Substitutions in a minibinder against an N-acetyltransferase domain-containing protein

The target, an N-acetyltransferase domain-containing protein from Alphaproteobacteria: MAQGWSPNTTRDVSAEELARLRADPAAFLRAVLHPPPTITMADGSEVPRLPGCVLWMWDGAFCGAINLRHQFGTEALPPHVSGHVGYAVVPWKRRRGYATRALALMLPVAARAGLARVELTCDADNDASRRVIEANGGVRQPGLRDAEGHPKLAFWVPTGRPDA

The starting minibinder and first baseline: MRSPRARASRTEVGPWPNSDGLTLRRVTAESEELDETTPLVTVTLTVERDGEVEEGEIEILPFDNPDEDDIIDHVIAQFFGGQS

Backbone model:
Amino acid sequence: MAQGWSPNTTRDVSAEELARLRADPAAFLRAVLHPPPTITMADGSEVPRLPGCVLWMWDGAFCGAINLRHQFGTEALPPHVSGHVGYAVVPWKRRRGYATRALALMLPVAARAGLARVELTCDADNDASRRVIEANGGVRQPGLRDAEGHPKLAFWVPTGRPDA
Amino acid sequence: MRSPRARASRTEVGPWPNSDGLTLRRVTAESEELDETTPLVTVTLTVERDGEVEEGEIEILPFDNPDEDDIIDHVIAQFFGGQS
């Protein structure tokens, strides 16, 4: 349920945003009005909220969300953050290319934030997410495992910003 | 640069109260060009609680031709429980 924190896939972060919107719209609206400096994890711990943005996907109705998280001046992330970009598409809007398109459109935003590339991860058996990342020019990295030991794929996706 | 690049702007004026003591006073949806082909829609909410006015933003990535009035109606319904 409260599983927005997860090193599994980029969907888990945006899935937390979707779950919050559905379960407590008033709390979501308050966070829009007063963005908190910390985020409460499922285990009750608090971690800093990173700079970034959330974009709603929309085709005449709400389709999902994609978010960017980063730290100014570096591509490094804290250990509990599993990538720069996460997304989730609601089940009835899947298989329409929306995640692929949203990721493509997030890359210029990341470039303006100073990133020459963004990290995305997905579960090793998540073919849909792998295809989204690869369609956007994702370059495979050495794999890793989440906190439960499940294998994950990791990718760098170029943003179009020159890296020096 | 040059251009302000706002493609369309729609504003609805409240009030729309909700059960949490918030009142939406104004909501504006503005389209601007993210790149040549896809607008980004910024929804700005002006909300009142206990006589204090606050603003918030929701950014929307429309995949088809956006209808700012439909976006505004959705935001009102989602957070303020009622249509005007």
């Amino acid at each position: 349920m409260a599983q927005g924190w997860s090193p599994n896939t980029t969907r888990d972060v945006s899935a937390e945003e979707l779950a919050r919107l559905r379960a407590d719209p008033a709390a979501f609206l308050r966070a829009v009005l007063h963005p908190p400096p910390t985020i409460t994890m499922a285990d009750g711990s608090e971690v800093p909220r990173l700079p970034g943005c959330v974009l709603w996907m929309w085709d005449g109705a709400f389709c999902g969300a994609i978010n960017l998280r980063h730290q100014f001046g570096t591509e490094a992330l804290p250990p509990h953050v599993s990538g720069h970009v996460g997304y989730a598409v609601v089940p009835w809007k899947r298989r329409r290319g929306y995640a692929t398109r949203a990721l493509a459109l997030m890359l210029p935003v990341a470039a303006r934030a100073g990133l020459a590339r963004v990290e995305l991860t997905c579960d090793a058996d998540n073919d849909a997410s792998r295809r989204v990342i690869e369609a956007n020019g994702g370059v495979r990295q050495p794999g890793l495992r989440d906190a439960e030991g499940h294998p994950k794929l990791a990718f760098w996706v170029p943003t179009g910003r020159p890296d020096a | 640069m040059r251009s302000p690049r706002a493609r369309a702007s729609r504003t609805e004026v409240g009030p729309w109260p909700n059960s949490d003591g918030l009142t939406l006073r104004r909501v504006t949806a503005e389209s601007e060009e993210l790149d040549e082909t896809t607008p980004l829609v910024t929804v700005t909410l002006t909300v009142e609680r206990d006589g204090e006015v606050e603003e918030g933003e929701i950014e929307i990535l429309p995949f088809d031709n956006p209808d700012e009035d439909d976006i505004i109606d959705h935001v009102i319904a989602q957070f303020f429980g009622g249509q005007s």

All structures and binding effects described here come from computation, not experiment.

Design 1. The binder changes from E to Y at position 54 and F to L at position 63. E54 hydrogen-bonds to target H34, while the loop residue F63 packs against target M57, Y98, R101 and A102. The design comes out behind the baseline in the prediction. Y54 loses the hydrogen bond and L63 no longer reaches A102; either loss could matter.

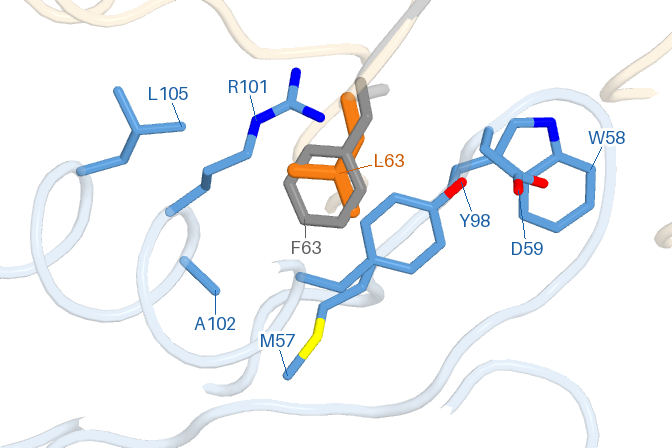
F to L at position 63, with the old side chain gray, the new one orange and target residues, including M57, Y98 and A102, blue. Dashes in these pictures mark polar contacts in a single prediction; the description keeps to bonds found in a majority of the models.

Design 2. The substitutions are L to V at position 61 and F to M at position 63. Binder L61 sits in a strand, bonding through its backbone to target W56 and W58 and packing against L55, A102 and L105. The prediction puts this pair behind. V61 trades A102 for M57, while M63 retains all of phenylalanine's partners. A flexible chain may fit less snugly than the ring.

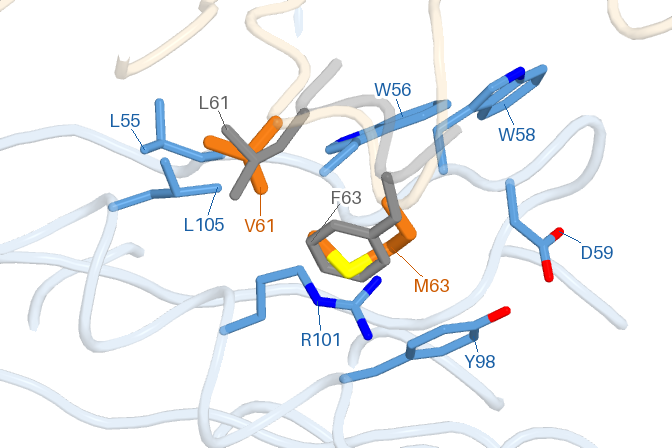
L to V at position 61 and F to M at position 63, with target L55, Y98 and L105.

Design 3. E to V at position 59 accompanies I to L at position 71. Binder E59 touches target L55 and pairs with the backbone of W56; the helical I71 rests on target W58. This design falls behind in the prediction. All these contacts persist, so they do not explain the result.

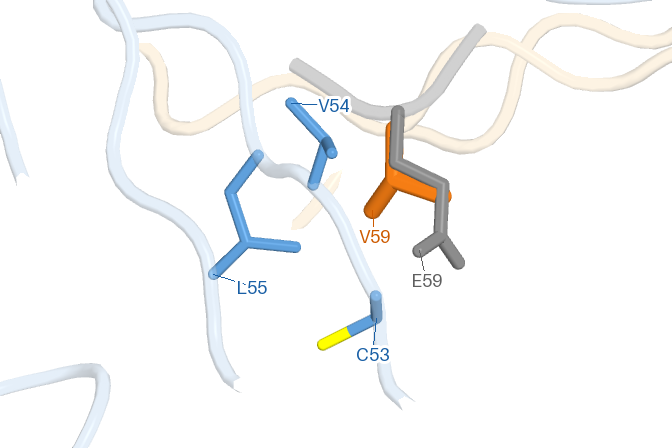
E to V at position 59, beside target C53, V54 and L55.

Design 4. F to E at position 63 is combined with F to W at position 79. Binder F79, in the helix, contacts target L21, P25, F28, L29 and W56. In the prediction the design comes out far behind, with no reliable binding arrangement. A charge in the largely nonpolar site around F63, extra bulk at position 79, or both may be responsible.

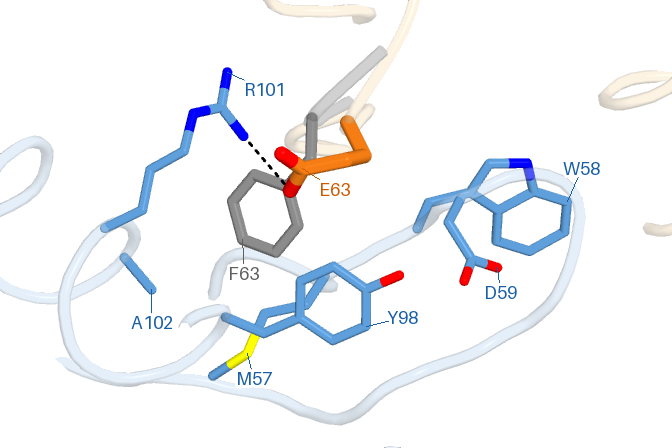
F to E at position 63, with target M57, Y98 and R101.

Design 5. The binder takes D to H at position 64 and I to L at position 71. D64 only grazes target W58 and D59, and I71 lies against W58. The baseline stays ahead in the prediction. H64 adds a hydrogen bond to the target D59 backbone, and binder D20 swaps its A26 contact for a salt bridge to target R30. L71, shared with design 3, is a possible but unisolated cause.

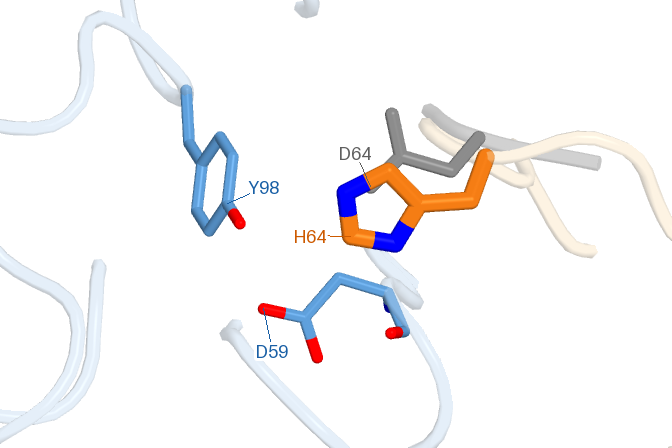
D to H at position 64, near target D59 and Y98.

Design 6. T to A at position 38 and F to A at position 63 shorten side chains that touch target L105 and the M57/Y98 site, respectively. The predicted result is far behind. A38 still reaches L105, but A63 loses all four of the ring's packing partners, probably leaving that site unfilled.

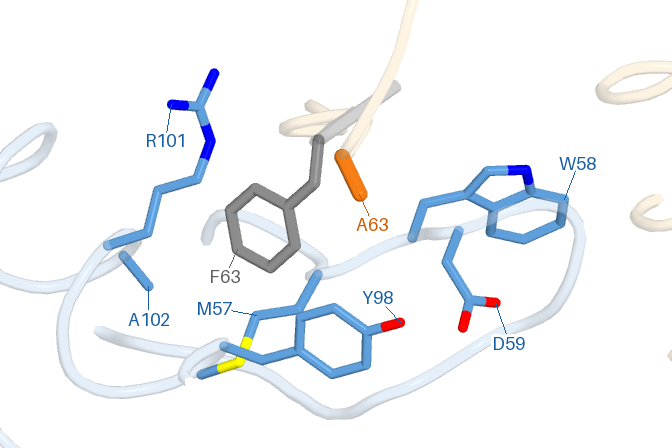
F to A at position 63, with target M57, Y98 and A102.

Design 7. The substitutions are L to A at position 40 and R to Q at position 49, strand residues that barely reach target L55 and R30, respectively. Design and baseline come out about level in the prediction, and the baseline is kept. A40 makes no lasting contact and Q49 remains marginal, suggesting that neither position contributes much in this pose.

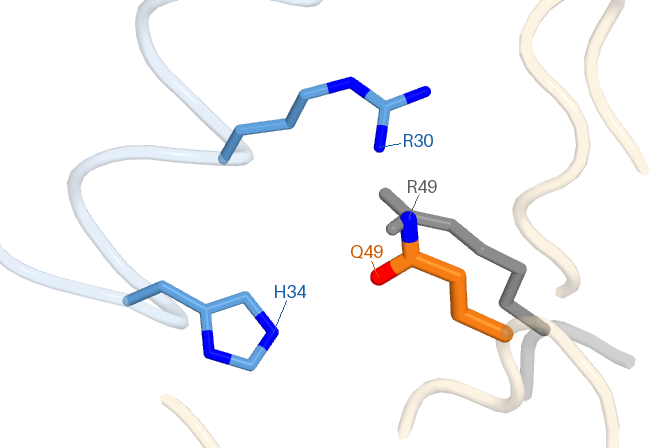
R to Q at position 49, near target R30 and H34.

Design 8. N to Q at position 18 alters a residue that brushes target L29, and F to W at position 63 enlarges the ring against target M57 and Y98. The prediction leaves this design far behind. W63 touches more target residues, including L105, but binder D20, I58 and F79 each lose a contact. The larger ring may displace the rest of the binder.

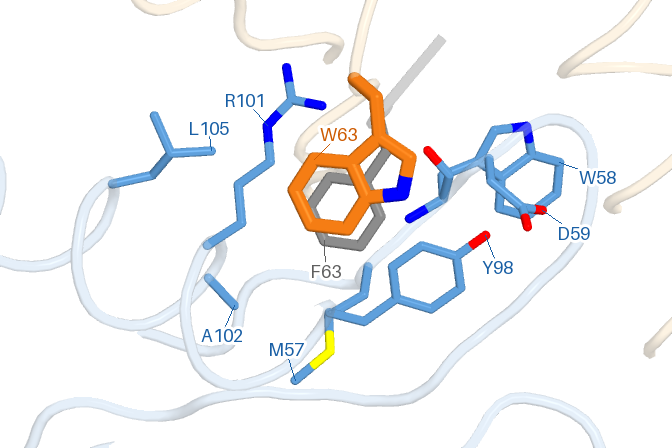
F to W at position 63, with target M57, Y98 and L105.

Design 9. L to F at position 45 joins H to N at position 74. Binder L45 skims target L29, and the helical H74 packs against target W58. The pair comes out behind in the prediction. F45 now packs against L29 and N74 still meets W58, but binder I60 and F79 lose target W56. That loss may hurt, as may repulsion between binder D64 and target D59, now close together.

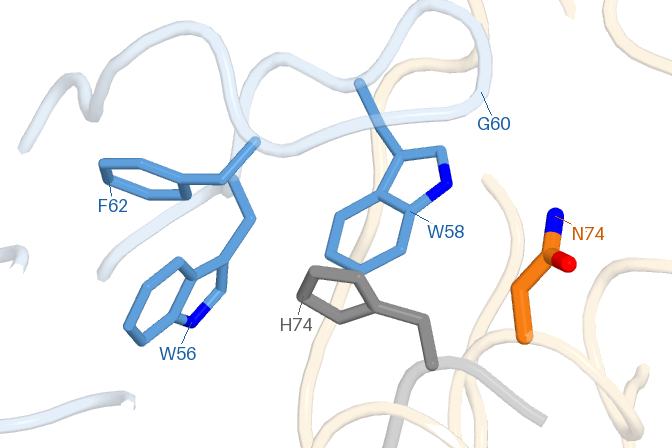
H to N at position 74, with target W56, W58 and F62.

Design 10. L to M at position 61 and F to M at position 79 replace residues lying against target L55, A102 and L105, and around target F28 and L29, respectively. The prediction is essentially a tie, so the baseline stands. M61 keeps leucine's partners and adds I66, while M79 retains only F28 and L29. Methionine may be tolerated at both sites, or a gain may offset a loss.

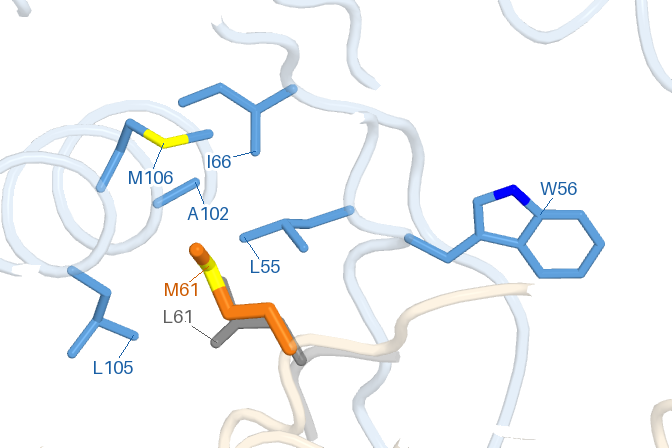
L to M at position 61, with target L55, I66 and L105.

Design 11. The binder changes from E to G at position 59, beside target L55, and F to R at position 63, against target M57 and Y98. It comes out behind in the prediction. G59 keeps the backbone pairing but loses L55, and R63 hydrogen-bonds to Y98 but gives up M57 and A102. Polar gains, including a salt bridge from binder E32 to target R112, apparently cannot replace the lost packing.

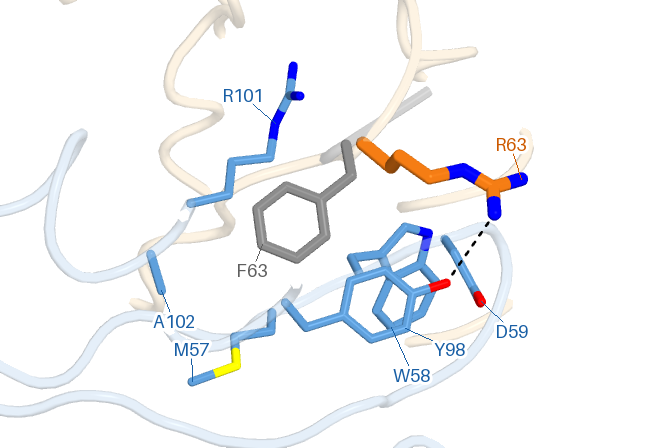
F to R at position 63, with target M57, D59 and Y98.

Design 12. E to Y at position 59 and F to I at position 63 alter the same residues, which contact target L55 and the M57/Y98 site. The prediction places the design behind. Y59 adds no partners, and I63 packs only against M57 and Y98, consistent with a site that prefers phenylalanine's shape.

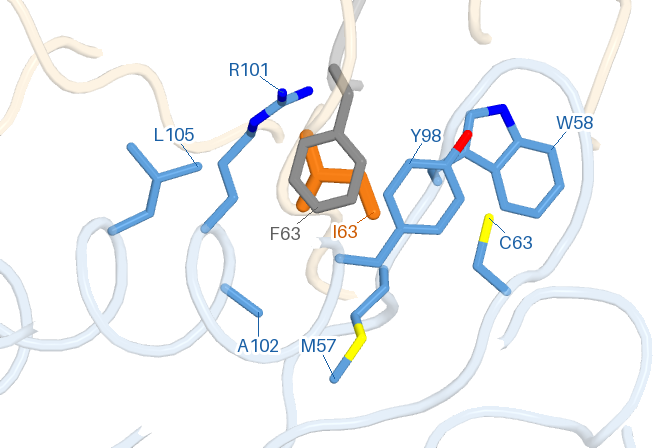
F to I at position 63, with target M57, Y98 and A102.

Design 13. E to W at position 59 is paired with I to E at position 60. Binder E59 borders target L55, and I60 rests against target W56 and W58. Far behind in the prediction, the design has no dependable pose. Burying a carboxylate against two tryptophans is plausibly costly, although the bulky W59 may contribute.

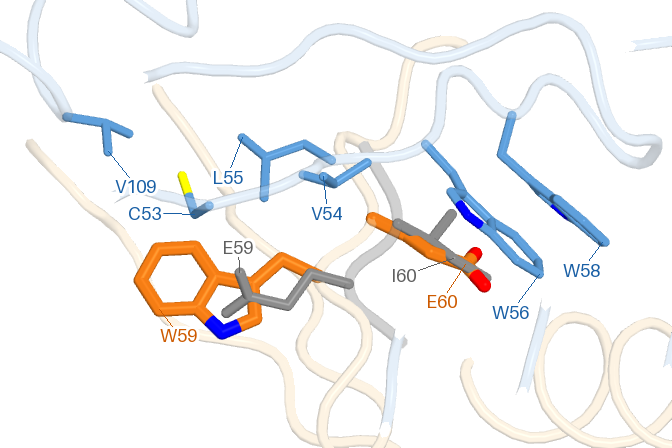
E to W at position 59 and I to E at position 60, with target L55, W56 and W58.

Design 14. The substitutions are E to M at position 55 and H to F at position 74. Binder E55 hardly touches target L33, and H74 contacts target W58. This design comes out ahead in the prediction and becomes the baseline. M55 stays peripheral, whereas F74 packs against target W56, W58, A61 and F62, and binder D20 gains a salt bridge to target R30. A nonpolar ring probably suits this aromatic patch, though neither substitution is tested alone.

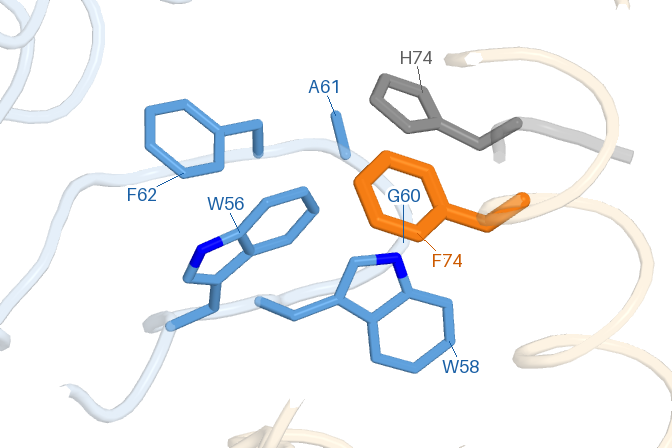
H to F at position 74, with target W56, W58 and F62.

Design 15. N to F at position 18 and L to Y at position 22 replace one residue without a steady target contact and another that touches target L29. The design draws level with the new baseline in the prediction and is not retained. F18 reaches target P25 and A26, and Y22 adds L33, but these contacts bring no evident benefit.

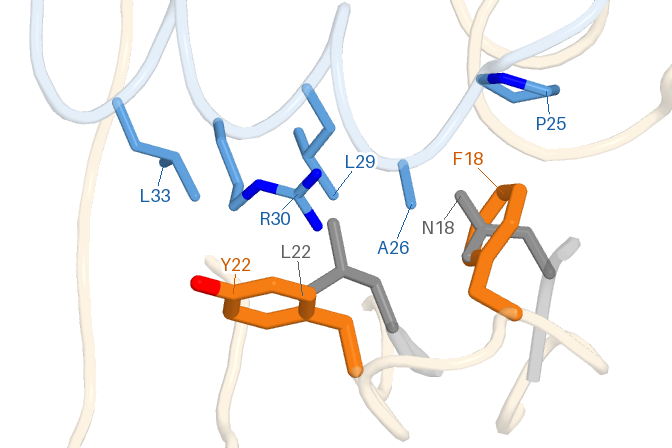
N to F at position 18 and L to Y at position 22, with target P25, A26, L29 and L33.

Design 16. The binder takes E to K at position 54, which hydrogen-bonds to target H34, and F to H at position 79, which packs against target P25, F28 and L29. The prediction ranks it behind. K54 loses the hydrogen bond. H79 keeps the same partners as M79 in design 10, so its polarity may matter more than its reach.

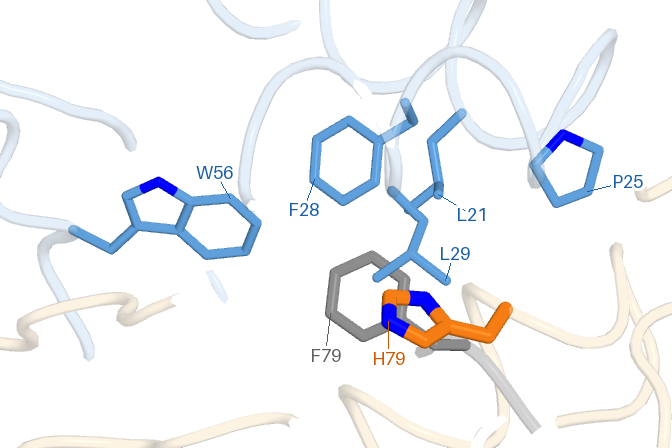
F to H at position 79, with target P25, F28 and L29.

Design 17. V to Y at position 47 and I to V at position 60 change strand residues contacting target L33 and W58, respectively. The design comes out ahead in the prediction, and both substitutions are retained. The binder shifts: Y47 stays against L33, V60 meets both W56 and W58, and binder R49 hydrogen-bonds to the target L33 backbone and to H34. The E54 hydrogen bond and D20 salt bridge disappear. The new seating may explain the gain, which cannot be assigned to either substitution.

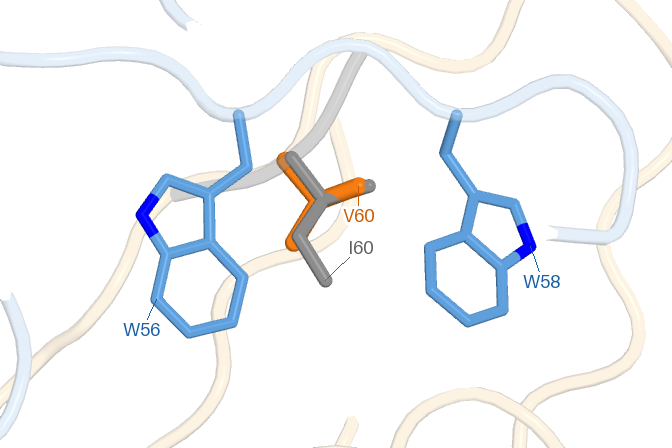
I to V at position 60, with target W56 and W58.

The best design in the prediction is design 17, which carries Y47, M55, V60 and F74 and has a confidently modelled interface: MRSPRARASRTEVGPWPNSDGLTLRRVTAESEELDETTPLVTVTLTYERDGEVEMGEIEVLPFDNPDEDDIIDFVIAQFFGGQS

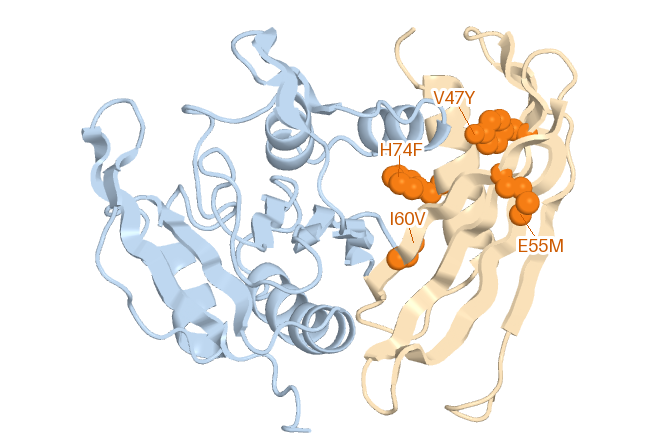
The final complex, with the target pale blue, the binder pale orange and side chains that differ from the start as orange spheres.

The predictions favor a binder whose residues 59 to 63 pair with the backbone of target W56 and W58, flanked by well-fitted nonpolar side chains. Binder position 61 suits leucine, or perhaps methionine, against target L55, A102 and L105. Position 63 suits phenylalanine against target M57, Y98 and R101: every design replacing it falls behind, though each also carries a second substitution. Designs replacing binder E59 or I71 likewise trail.

Target W56 and W58 are best covered by a compact hydrophobic residue at binder position 60 and phenylalanine at 74, with I71 alongside. Around target L33, the favored pose places binder L22, Y47 and F79, with R49 supplying hydrogen bonds to L33 and H34. The predictions argue against charge at binder positions 60 and 63, alanine or tryptophan at 63, and histidine or tryptophan at 79. Added peripheral contacts do not reliably improve predicted binding.